Mutating a nanobody against a DUF3892 protein

The target is a small DUF3892 domain-containing protein from Bacillaceae. The nanobody's site on it spans a helix and neighboring strands and loops. All structures and outcomes here are computed predictions, and none comes from an assay.

Target sequence: MNEQETFVAVQKNHEGAIINFKTSTGRVLSYRKAMMEIENGLIANASIFSDETGECSICATSSDRSIDELPLFF

Starting nanobody sequence: QVQLQESGGGLVQPGGSLRLSCAASGSISSFDELGWYRQAPGKQREQVATIYKSGSTDYADSVKGRFTISRDNAKNTVYLQMNSLKPEDTAVYYCNALKPISIGVYHDSWGQGTQVTVSS

Here is the predicted structure of the unmutated complex.
């Protein structure tokens, strides 16, 4: 079985958009790297929503919580 | 929406060099992340190099010291200089651009890819 990590904190730019994720093992991933880790099945608490226009989001896998509600890190 | 077109791929001997270009149909100065990714047959796509809006860069361990990412905002072009090429660098190389367009929504643009083959 693969061991998965979780996203535990986020870093946001001055406009409030997430630019980095911190994982449960302390790694810091840019948004694109975070998407790739999700695509590779390495993140337990997030998934990717994308549409046909090329717009995409990293979302929590549970409807109970939003990725935007994760603690901030600096 | 920004369209990306890679060029500069080809066949090269081990130890050789190639310079890849990624031409964008619009401005790249506002994108948070611009990068090069590669995929060999039967393998997952992997990060090669990223250049951030701040100008900072990062690289996959396997290419550090050999590859250099750069950008020219006036030409809306991202480059990958690849030196000391090895057979394990053989892959299709893709350009990617990512920017936030609102809170929680991002625009993710990929090119069609350019083949790099390193073979004696």
């Amino acid at each position: 079985m693969n061991e998965q990590e979780t996203f535990v904190a986020v870093q946001k730019n001055h406009e409030g958009a997430i630019i980095n994720f911190k994982t449960s093992t302390g790694r810091v991933l840019s948004y694109r790297k975070a998407m790739m880790e999700i695509e590779n099945g390495l993140i337990a608490n997030a998934s990717i929503f994308s549409d046909e226009t090329g717009e995409c989001s990293i979302c929590a896998t549970s409807s109970d919580r939003s990725i935007d509600e994760l603690p901030l890190f600096f | 929406q920004v369209q990306l077109q890679e060029s500069g791929g080809g066949l090269v001997q081990p130890g050789g060099s190639l310079r890849l270009s990624c031409a964008a149909s619009g401005s790249i100065s506002s994108f948070d992340e611009l990068g090069w990714y590669r995929q060999a047959p039967g393998k997952q796509r992997e990060q090669v190099a990223t250049i951030y809006k701040s100008g900072s860069t990062d690289y996959a361990d396997s290419v550090k010291g050999r590859f250099t990412i750069s950008r020219d905002n006036a030409k809306n072009t991202v480059y990958l200089q690849m030196n000391s090429l090895k057979p394990e660098d053989t892959a299709v190389y893709y350009c990617n651009a990512l920017k936030p367009i609102s809170i929680g929504v991002y625009h993710d643009s990929w090119g069609q890819g350019t083949q790099v083959t390193v073979s004696s």

Numbering runs sequentially along each chain, without an antibody scheme. At the outset, all three binding loops (CDRs) reach the target's Ser30 to Lys33 stretch, and CDR3 also runs beside target Gly54 to Ser57. Each design mutates the parent sequence, meaning the best nanobody so far, and is compared with it.

The first design is E33Q/G104R. Glu33 in CDR1 hydrogen-bonds to target Ser30 and the backbone of target Tyr31 and Arg32, while the backbone of Gly104 in CDR3 bonds to target Ser57. In terms of predicted binding, this is a large step backward. No reliable binding arrangement emerges, and neither mutation can be blamed alone.

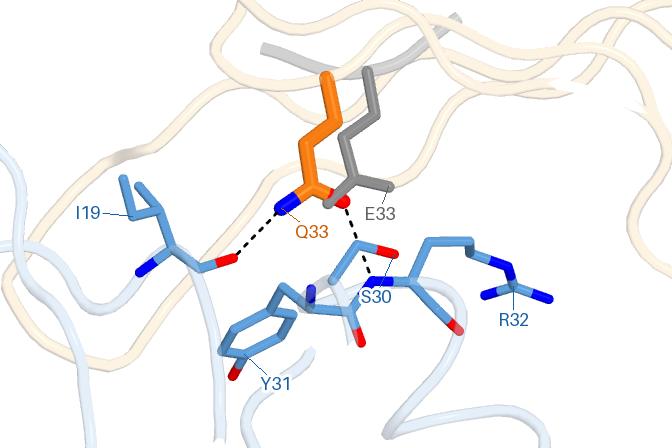
E33Q beside target Ser30, Tyr31 and Arg32, with the old side chain gray, the new one orange and target residues blue. Only one of the repeated predictions is pictured each time, with dashes for its possible hydrogen bonds; the description keeps to bonds found in a majority of the models.

Next is Y106F/D108Q, both in CDR3. Tyr106 rests on target Tyr31 and bonds to the backbone of target Ile18 and Cys56; Asp108 forms a salt bridge with target Arg32 and a backbone bond with target Gly54. The modelled mutant looks like a major setback. It cannot be placed confidently, perhaps because a hydroxyl and a negative charge disappear together.

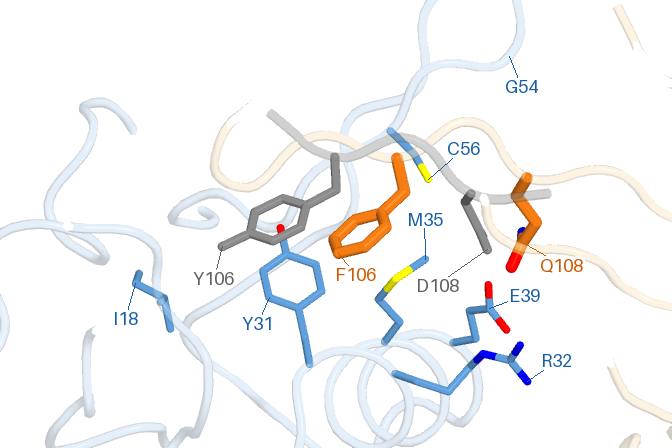
Y106F/D108Q with target Ile18, Tyr31, Arg32 and Gly54.

I103G/V105R changes two CDR3 residues: Ile103, which lies against target Gly16 and Ala17, and Val105, which touches target Glu55. The prediction flags an affinity gain, and this becomes the parent sequence. The nanobody shifts, Arg105 forms a salt bridge with target Glu55, and the Gly103 backbone bonds to target Asp68. Pairing opposite charges plausibly helps, as may glycine's flexibility, but their effects cannot be separated.

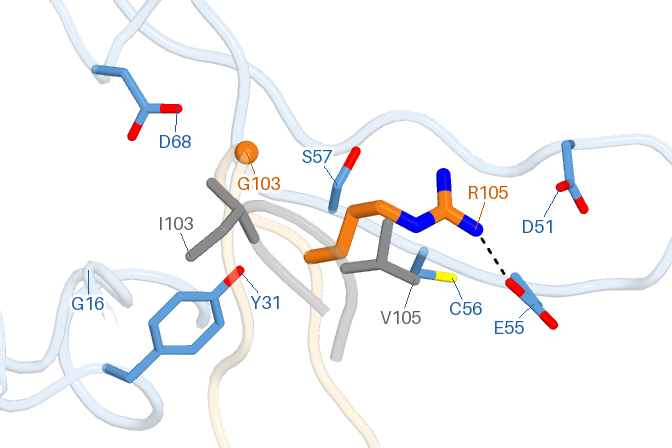
I103G/V105R with target Gly16, Glu55, Ser57 and Asp68.

G104V replaces a glycine whose backbone now bonds to target Tyr31 and Ile58. Binding is expected to be looser than the parent's. Valine contacts target Ser57, Ile58, Ile67 and Asp68, but the Ile58 backbone bond goes, and binder Arg105 leaves target Ser57. This mixed exchange does not clearly explain the loss.

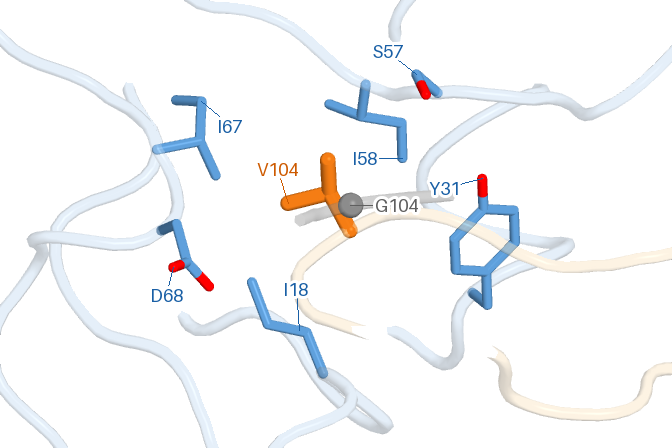
G104V among target Tyr31, Ile58, Ile67 and Asp68.

Y52G/Y106R removes two rings. Tyr52 in CDR2 leans on target Ser30, and Tyr106 currently sits against target Tyr31, Met35, Cys56 and Ser57. For predicted binding, the pair falls far behind the parent. The nanobody moves, Gly52 makes no lasting contact, and binder Asp58 loses its salt bridge to target Lys33. Arg106 bonds to the backbone of target Ile18 and Cys56, apparently without making up for these losses.

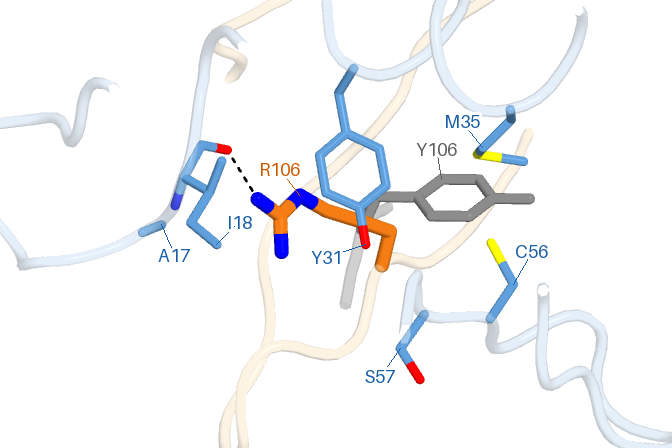
Y106R near target Ile18, Tyr31, Met35 and Cys56.

D32E lengthens an acidic CDR1 residue that touches target Ile19. In the model, this looks like an improvement, and it is carried forward. Glu32 keeps the same contact, while binder Leu98, Pro100 and Ile101 gain contacts with target Met35, Ala17 and Glu55, respectively, and Gly104 loses its backbone bonds. The benefit may therefore be indirect, arising from how CDR3 settles.

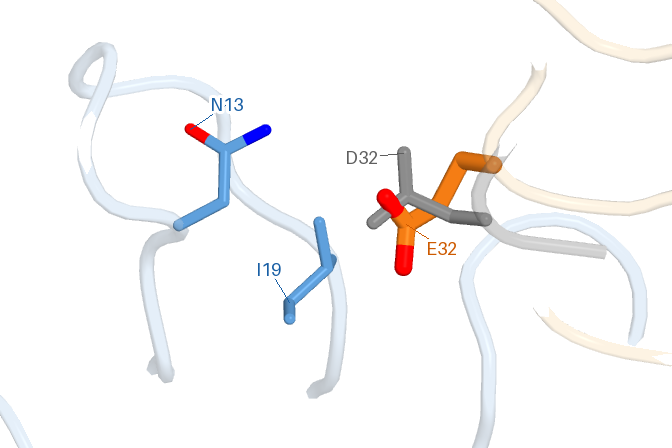
D32E beside target Asn13 and Ile19.

E33D shortens the neighboring acid, which bonds to the backbone of target Tyr31 and Arg32. The calculation flags a large affinity loss, with no dependable placement on the target. Backbone amides at the start of a helix make good partners for a carboxylate, and aspartate may be too short to reach them.

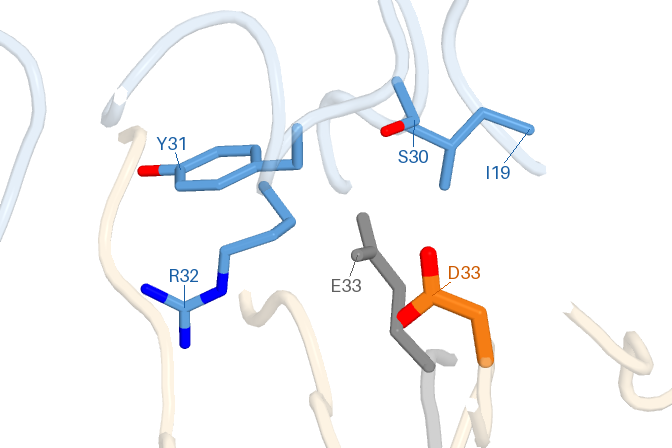
E33D with target Ser30, Tyr31 and Arg32.

L98V trims a CDR3 leucine nestled against target Tyr31, Arg32 and Met35. The binder is predicted to be much looser than its parent. Valine only grazes the first two, the nanobody shifts, and binder Tyr106 loses its bond to target Ile18. Leucine's reach seems important for meeting the helix.

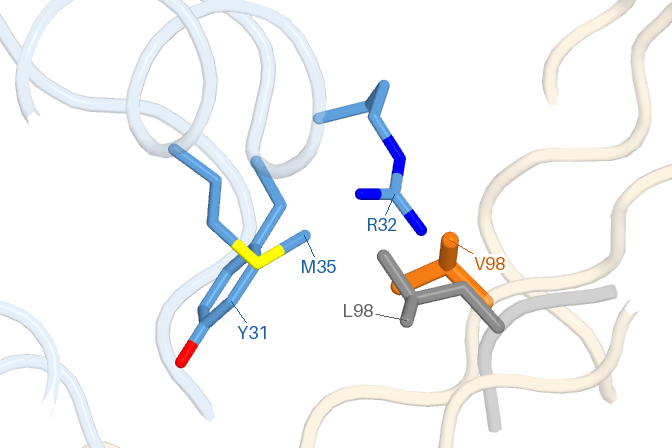
L98V facing target Tyr31, Arg32 and Met35.

In D58G/Y106F, the CDR2 aspartate being replaced pairs with target Lys33, and the tyrosine touches target Tyr31 and bonds to target Ile18 and Cys56. Computed binding takes a large step backward. The salt bridge and both bonds vanish, and in a shifted complex Phe106 lies against target Tyr31, Met35 and Ser57. Losing either polar anchor could contribute.

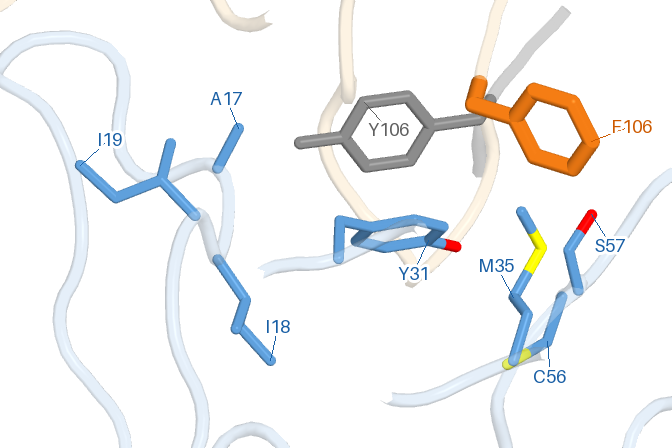
Y106F with target Ile18, Tyr31, Met35 and Ser57.

Y52T alters only the tyrosine resting on target Ser30. The modelled mutant looks like a step backward. Thr52 has no consistent target contact, which suggests that a small side chain cannot span the gap the ring fills.

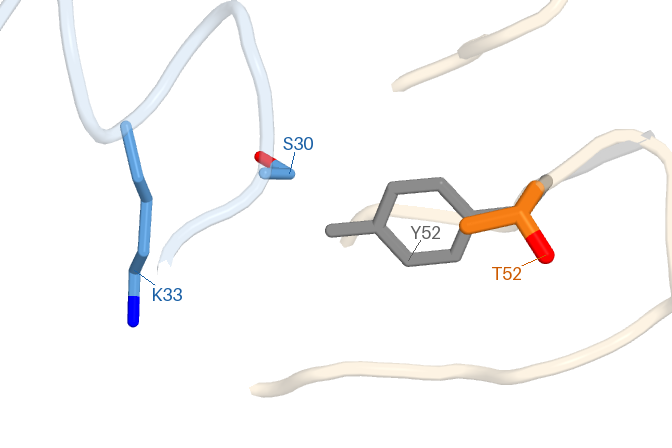
Y52T near target Ser30 and Lys33.

D58G/L98F removes the acid paired with target Lys33 and enlarges the leucine lying on target Tyr31, Arg32 and Met35. The prediction points to a large affinity loss and yields no trustworthy complex. Phenylalanine may crowd the helix, although the missing charge could also be responsible.

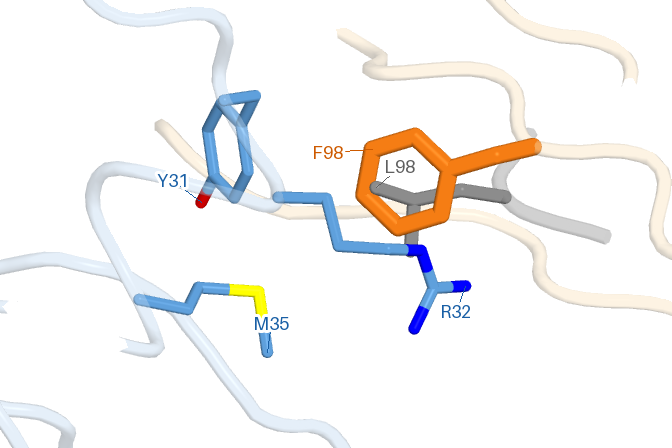
L98F beside target Tyr31, Arg32 and Met35.

F31I/G104V changes Phe31 in CDR1, which has no stable target contact, and Gly104, which now just brushes target Tyr31 and Ser57. Binding is expected to be tighter, making this the new parent sequence. Ile31 likewise makes no steady contact. Val104 meets target Ile58 and Ile67 and bonds through its backbone to target Tyr31, while binder Gly103 gains a backbone bond to target Ile18. Since G104V alone fares worse in the earlier parent, the difference may lie with F31I, the inherited D32E, or both.

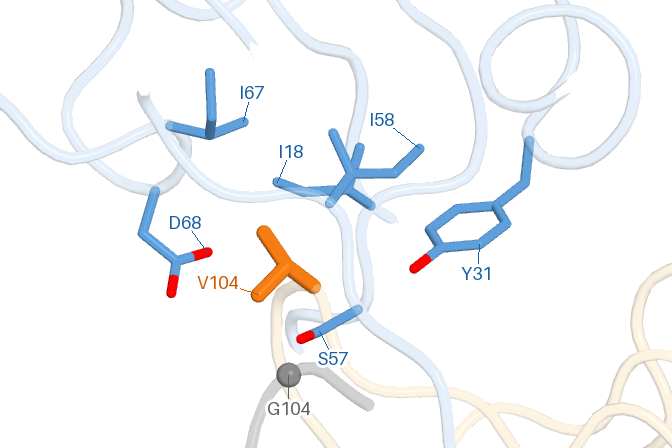
G104V with target Ile18, Tyr31, Ile58 and Ile67.

E33Y/Y106K replaces two residues that bond to the target's backbone: Glu33 at target Tyr31 and Arg32, and Tyr106 at target Ile18 and Cys56. In terms of predicted binding, it is far worse than the parent. No convincing arrangement is found, possibly because both anchors are disturbed at once.

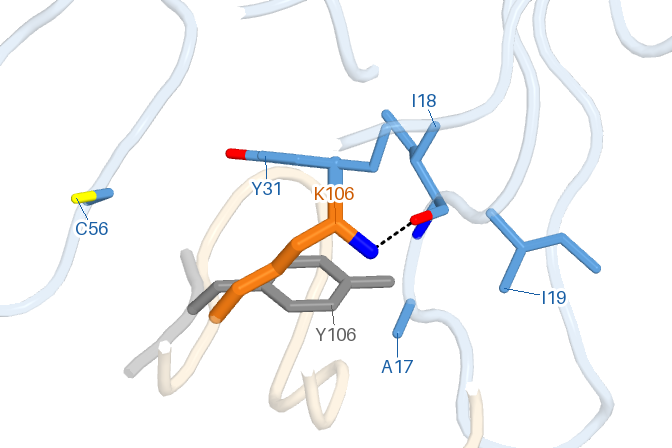
Y106K near target Ile18, Tyr31 and Cys56.

D108E extends the aspartate that pairs with target Arg32 and shares a backbone bond with target Gly54. As modelled, it looks like a setback. The salt bridge survives, but the backbone bond is lost, as is the bond from binder Asn96 to target Arg32. The extra length probably displaces the loop, so charge alone seems insufficient.

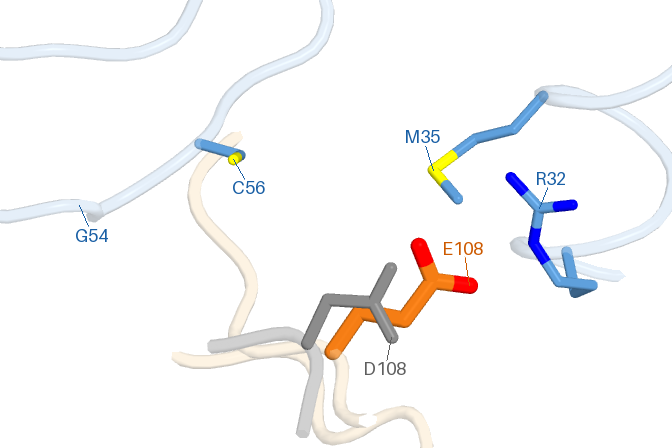
D108E with target Arg32 and Gly54.

V104G/Y106F removes the valine touching target Ile58 and Ile67, along with the tyrosine hydroxyl bonded to target Ile18. The calculation flags an affinity loss. Gly104 regains a backbone bond to target Ile58, and Phe106 contacts target Tyr31, Met35, Cys56 and Ser57 without tyrosine's hydrogen bonds. Binder Leu98, Pro100 and Ile101 each lose a contact, suggesting a poorer fit across CDR3.

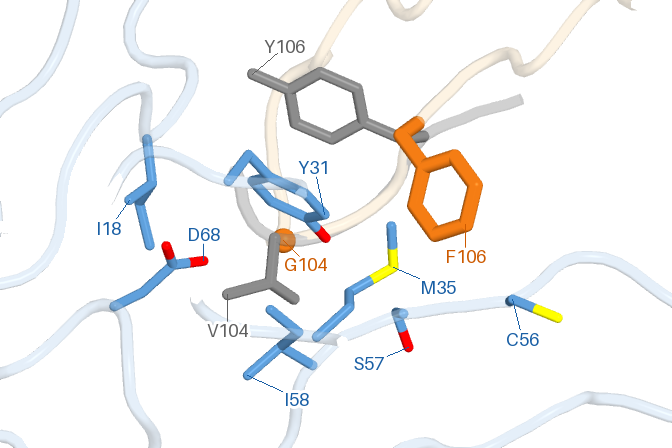
V104G/Y106F among target Ile18, Tyr31, Cys56 and Ile58.

V104F/Y106D changes the same valine, beside target Ile58 and Ile67, and the same tyrosine, held by target Ile18, Tyr31 and Cys56. The binder is predicted to be looser than its parent. In a shifted complex, Phe104 additionally reaches target Ile18 and Phe21, and Asp106 bonds to target Tyr31 and Ser57. These gains apparently fail to offset the loss of tyrosine's bonds and of contacts at binder Leu98, Pro100 and Ile101.

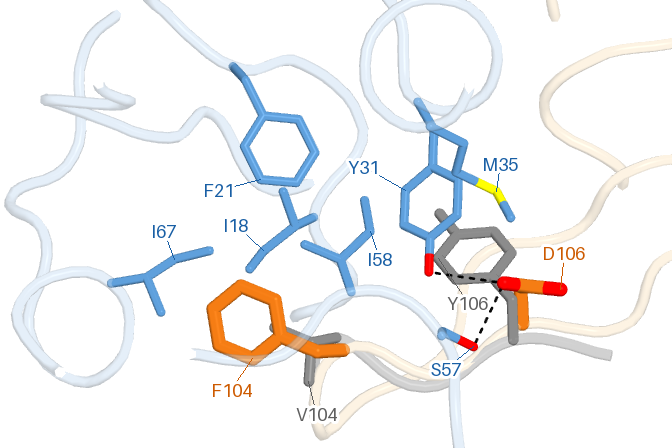
V104F/Y106D with target Ile18, Phe21, Tyr31 and Ser57.

The best design overall carries F31I/D32E/I103G/G104V/V105R. Its interface is modelled confidently, and it is predicted to bind far better than the starting nanobody.

Final sequence: QVQLQESGGGLVQPGGSLRLSCAASGSISSIEELGWYRQAPGKQREQVATIYKSGSTDYADSVKGRFTISRDNAKNTVYLQMNSLKPEDTAVYYCNALKPISGVRYHDSWGQGTQVTVSS

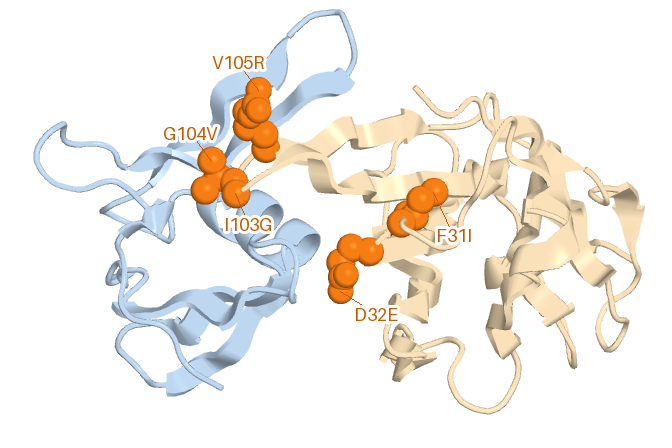
The whole final complex, with the target pale blue, the binder pale orange and side chains that differ from the start as orange spheres.

Around the target's helix, the predictions favor a binder with acids of particular lengths: Glu33 for the backbone of target Tyr31 and Arg32, and Asp108 for the Arg32 side chain. They also favor Leu98 against the helix and a large residue, Tyr52, on target Ser30. Binder Asp58, opposite target Lys33, and Tyr106, with both ring and hydroxyl engaged, appear worth keeping, though that evidence comes only from double mutants.

Along the strands and loops, the predictions favor binder Gly103 together with Arg105, whose positive charge faces target Glu55, and Glu32 beside target Ile19. Hydrophobic Val104, against target Ile58 and Ile67, is favored in the company of binder Ile31 and Glu32. The changes to avoid are shrinking binder residues 52 or 98, resizing the acids at 33 or 108, and giving up polar anchors merely to touch more of the target.